Biochemist: The target is a glycosyltransferase family 29 protein from Hyphomicrobiales.

Target: MEFFAGKSVAIVGNAESLLTGNHGAEIEAHDLVLRMNRGVPTKPESQGSRTDVLVFAQFHTVAKFVNAFQARHLIWMSWFDQEGVDEGPALPEGIVFYDARRRSALMGRLKARPSVGAMVIDLVASSGVKTATVFGFDFKRTNTYYRQKVHIGPHDYDSEEQFCLETVEQNGWSIVRDY

Starting minibinder: NYSDKQIRALEKRSIGSYFRQAAKQYKKLGPKKETAERIVKEFVDDVGIDSVEEMVRKVGLESIKTPEDVMNATPEQLDEFVNRLVPVVMDLIN

Structural biologist: The structures and binding effects, however plausible, are all computed rather than measured.

Biochemist: Would the binder mutations S14L and Y18N tighten or loosen its grip?

Structural biologist: Loosen it greatly, by prediction. S14 hydrogen-bonds to the target's F59 and H60, and Y18 rests against H60. The variant has no reliable placement, so I can only infer that leucine's bulk or the lost ring disrupts this spot.

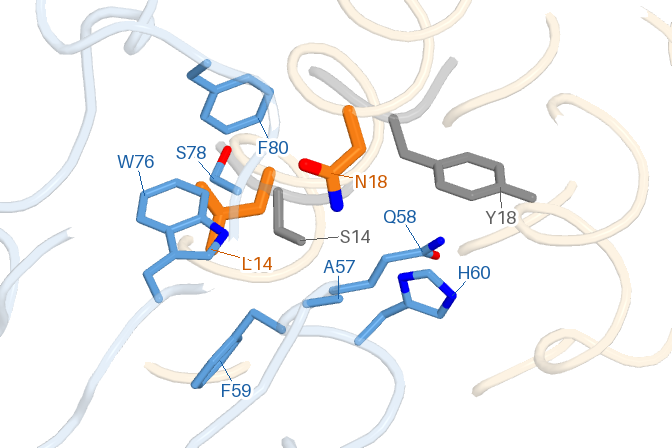
S14L and Y18N near target F59, H60 and W76, with old side chains gray, new ones orange and target residues blue. Throughout, dashed lines are the polar contacts of just the one model drawn; some don't hold up in repeat predictions, and the text doesn't count them.

Biochemist: Rate N1H with L10D as positive, negative or null for affinity.

Structural biologist: Negative, most likely. Histidine only grazes the target's N67. Aspartate keeps target F59 and P92 but loses I95, and the binder shifts. A charge probably suits that hydrophobic patch poorly.

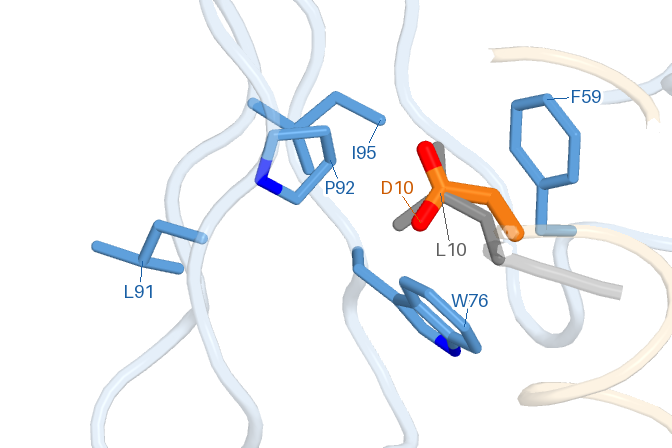
L10D beside target F59, P92 and I95.

Biochemist: Does the N1M, A9L, D46Q variant outperform the running best?

Structural biologist: Yes, in the predictions, so it becomes the running best. M1 still touches target N67, and L9 finds no steady partner. Q46 keeps target T61 and reaches V150, though here it lacks the backbone bond to R38. These contacts don't single out a cause.

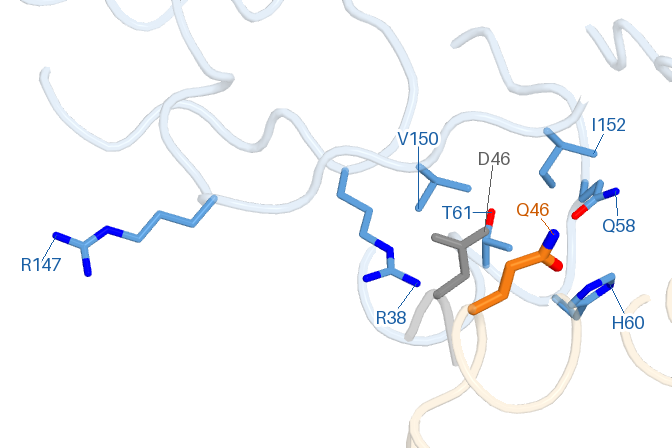
D46Q near target R38, T61 and V150.

Biochemist: Would L10Y with R13N tighten or loosen the hold?

Structural biologist: A much looser hold is predicted. Tyrosine trades target I95 for A90 and L91, while asparagine loses arginine's contacts with W76 and V85. The binder moves, and its Y2 and I7 lose contacts too. The ring may be too large here.

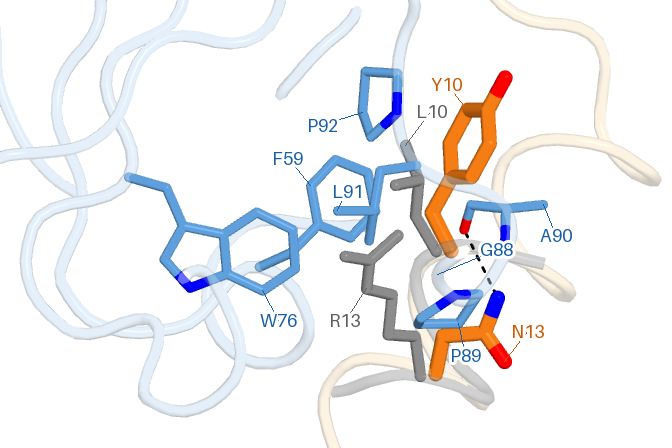
L10Y and R13N among target F59, W76, A90 and P92.

Biochemist: How do you rate L10A with E11L?

Structural biologist: Positive, the modelling says, and both carry forward. Alanine gives up target I95, but L11 adds F59 and H60 to glutamate's contact with A63. That extra hydrophobic coverage may outweigh the loss.

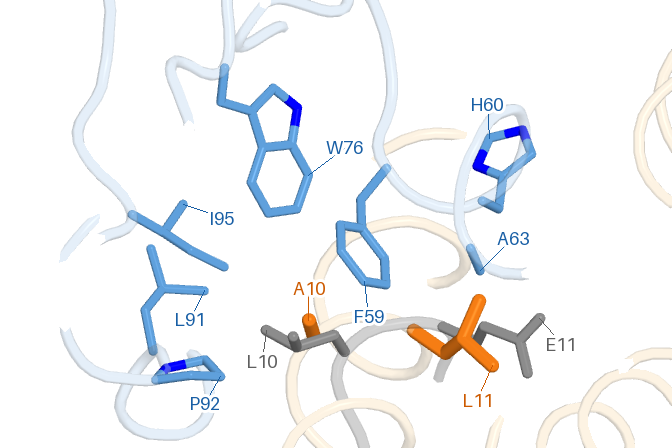
L10A and E11L against target F59, H60, A63 and P92.

Biochemist: Does M1S with I15L beat the running best?

Structural biologist: No, they are expected to perform alike, so neither mutation stays. Serine exchanges contact with target N67 for a hydrogen bond to Q70, and leucine meets H60 as isoleucine does. Both positions seem to allow some variation.

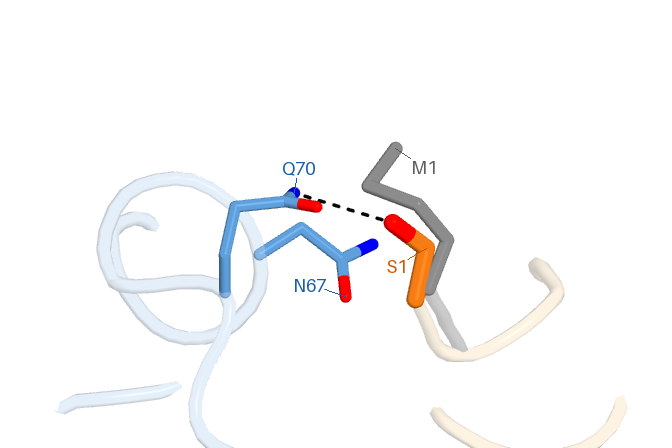
M1S near target N67 and Q70.

Biochemist: Tighter or looser with Q6E and L11F?

Structural biologist: Far looser, as modelled. E6 still touches target P92, but F11 loses F59. The binder shifts, pulling its I93 off target A63 and K64. The rigid ring may fit less well than leucine, though the new charge could also matter.

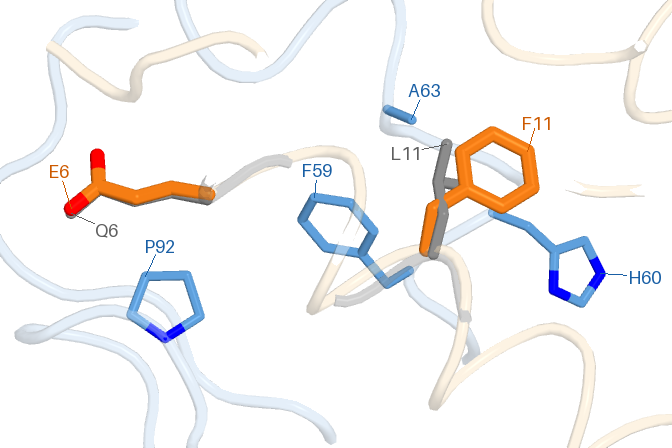
L11F and Q6E near target F59, H60, A63 and P92.

Biochemist: Positive, negative or null for Y2R, K12V and Q46Y?

Structural biologist: Probably null, so the running best stands. R2 gives up tyrosine's contacts with target V66, P92 and I95 but hydrogen-bonds to the backbone of A71, R72 and G94, perhaps an even trade. Position 12 hardly engages the target either way, and Y46 keeps R38 and T61 while losing a hydrogen bond to H60.

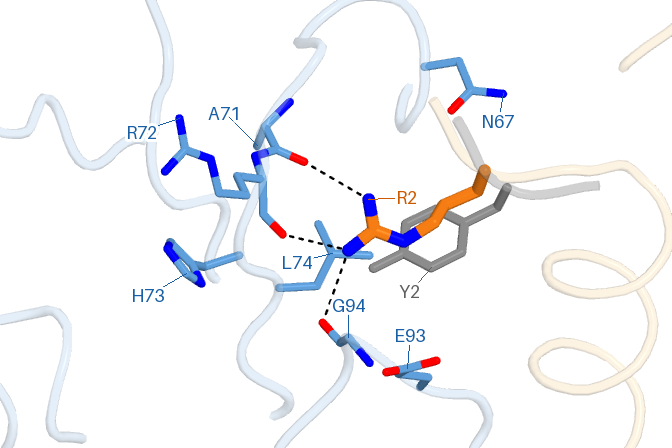
Y2R beside target N67, A71, R72 and G94.

Biochemist: Does the S14H, F43L variant bind better than the running best?

Structural biologist: No, it is predicted to underperform badly. Histidine still hydrogen-bonds to target H60 but loses serine's bonds to the backbone of F59 and H60. L43 loses the ring's contact with H60. Both changes plausibly unsettle the fit around that residue.

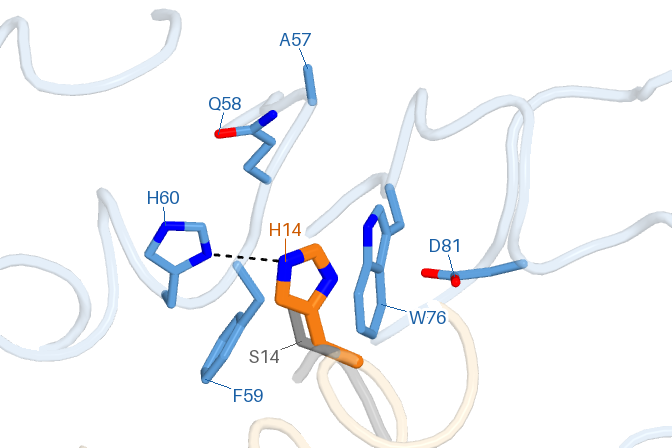
S14H among target Q58, F59, H60 and W76.

Biochemist: Would L9F with Q46R tighten or loosen the grip?

Structural biologist: Neither, likely, and they aren't kept. F9 leaves target P89 and just brushes A90. R46 hydrogen-bonds to target Q58 instead of H60, replacing one polar contact with another.

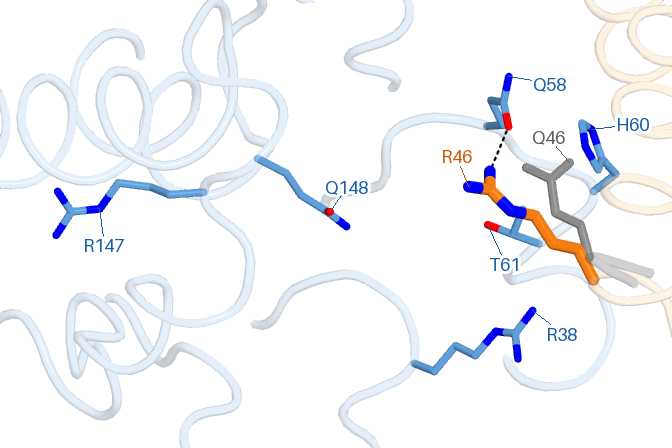
Q46R near target R38, Q58, H60 and T61.

Biochemist: Rate A10L with Q21W.

Structural biologist: Positive by prediction, giving a new running best. The restored leucine reaches target W76 and I95 as well as F59 and P92, while tryptophan adds W79 to the F80 contact. The binder's R13 also switches its hydrogen bonding from target P89 to the backbone of D81 and E83. Both mutations plausibly cover more hydrophobic surface, but their shares can't be separated.

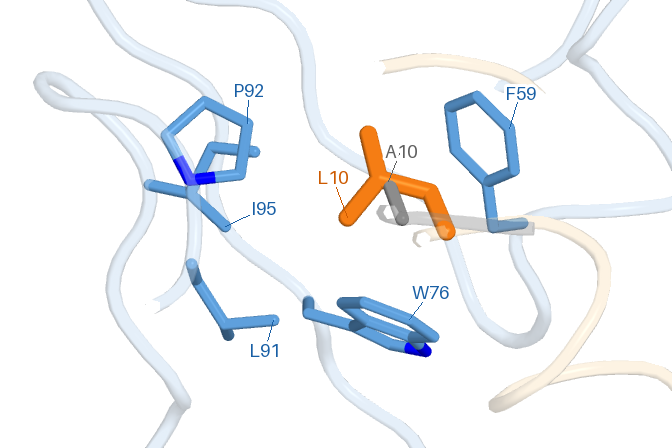
A10L among target F59, W76, P92 and I95.

Biochemist: Does I7T with Q46D outperform that design?

Structural biologist: No, weaker binding is expected. D46 gains a salt bridge to target R38 but loses the H60 hydrogen bond, and the binder's R13 lets go of D81 and E83. T7 still touches target F59, though a more polar side chain may suit that ring less.

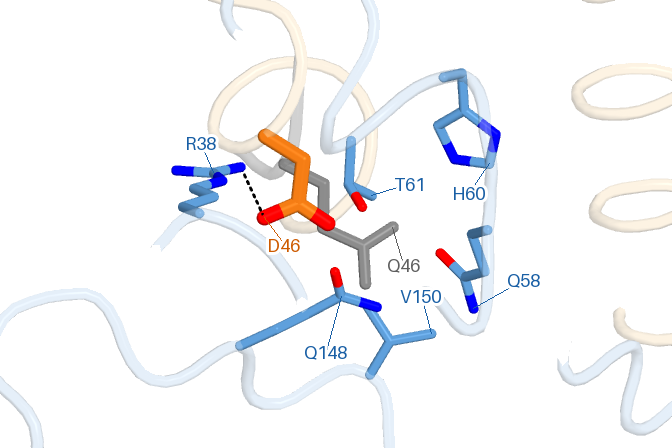
Q46D near target R38, H60 and T61.

Biochemist: Would S14M and I93Q strengthen or weaken the hold?

Structural biologist: Weaken it sharply, in the model. Q93 keeps target A63 and K64. Methionine reaches Q58 and F80 but forfeits serine's hydrogen bonds, and the binder's I15 loses target H60. Every larger residue tried at 14 fares poorly, always alongside another mutation, which suggests a need for a small hydrogen-bonding side chain.

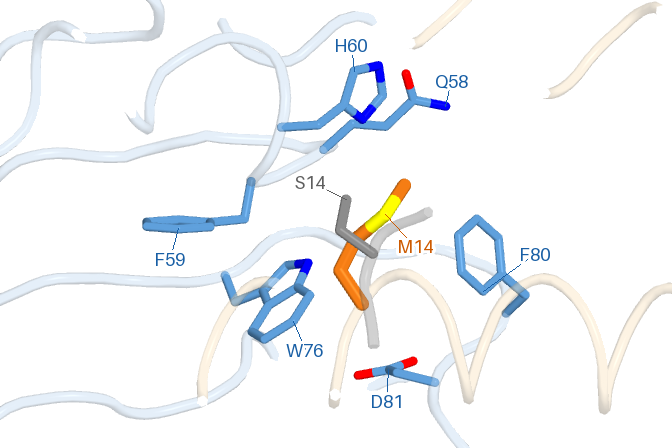
S14M among target Q58, F59, H60 and F80.

Biochemist: What is your rating for Y2P, L9H and R13M?

Structural biologist: Negative, most likely. Proline loses target N67, P92 and I95, and histidine gives up P89. Methionine keeps W76 but cannot make arginine's hydrogen bonds to D81 and E83. The binder shifts, perhaps because several anchors go at once.

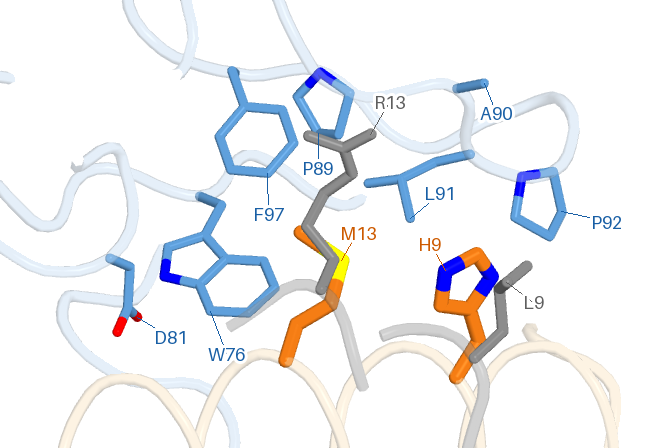
R13M and L9H near target W76, D81, P89 and P92.

Biochemist: Does the L9F, F43M, Q46Y variant do better than the running best?

Structural biologist: No, the computed binding is about the same, so it is set aside. F9 adds target L91 and P92, M43 preserves the H60 contact, and Y46 trades its H60 bond for contact with Y145. The added contacts bring no evident gain.

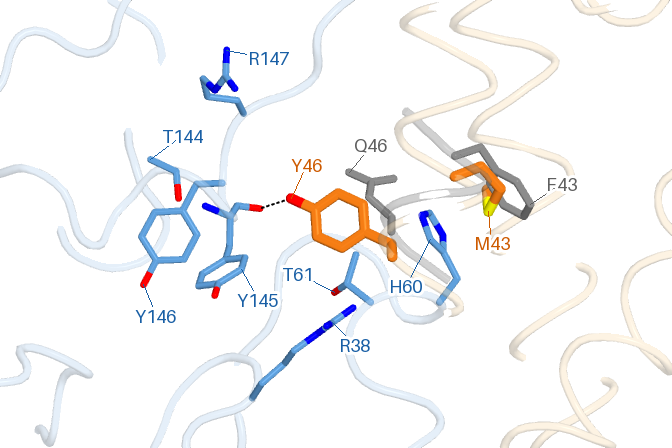
Q46Y and F43M near target R38, H60, T61 and Y145.

Biochemist: Would Q46A with V47I tighten or loosen the grip?

Structural biologist: Neither, likely, so the running best stays. Alanine loses target H60 and T61 but keeps the R38 bond, which uses the binder's backbone. I47 touches H60 as valine does. The side chain at 46 appears largely dispensable.

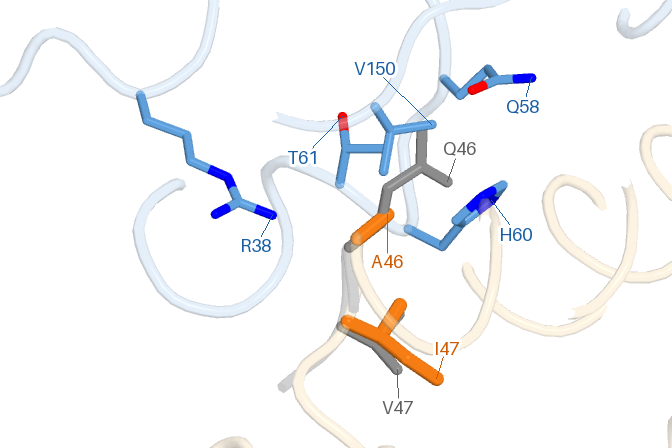
Q46A and V47I near target R38, H60 and T61.

Biochemist: Which design is best overall?

Structural biologist: The one from the A10L and Q21W step. It differs from the start by N1M, A9L, E11L, Q21W and D46Q, and is predicted to bind far better, with a confidently modelled interface.

Final design: MYSDKQIRLLLKRSIGSYFRWAAKQYKKLGPKKETAERIVKEFVDQVGIDSVEEMVRKVGLESIKTPEDVMNATPEQLDEFVNRLVPVVMDLIN

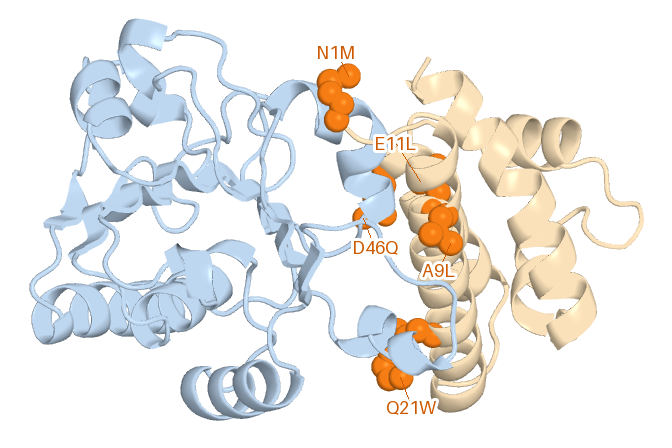
The final complex, with the target pale blue, the binder pale orange and side chains that differ from the start as orange spheres.

Biochemist: What does this target want from a binder?

Structural biologist: The predictions favor a first helix with a small serine at 14, hydrogen-bonded to target F59 and H60. Around it, they favor aliphatic residues at binder positions 7, 10 and 11 against target F59, arginine at 13 reaching the target backbone, and tryptophan at 21 against W79 and F80. Binder I15, Y18, F43 and V47 surround target H60 with nonpolar surface, while Y2 holds an edge of the site, where arginine also seems acceptable. Positions 1, 9 and 46 look fairly tolerant.

They disfavor larger residues at 14, aspartate or tyrosine at 10, phenylalanine at 11, loss of arginine at 13, and the I7T and Q46D pair. Every step combines mutations, so each single-position preference remains an inference.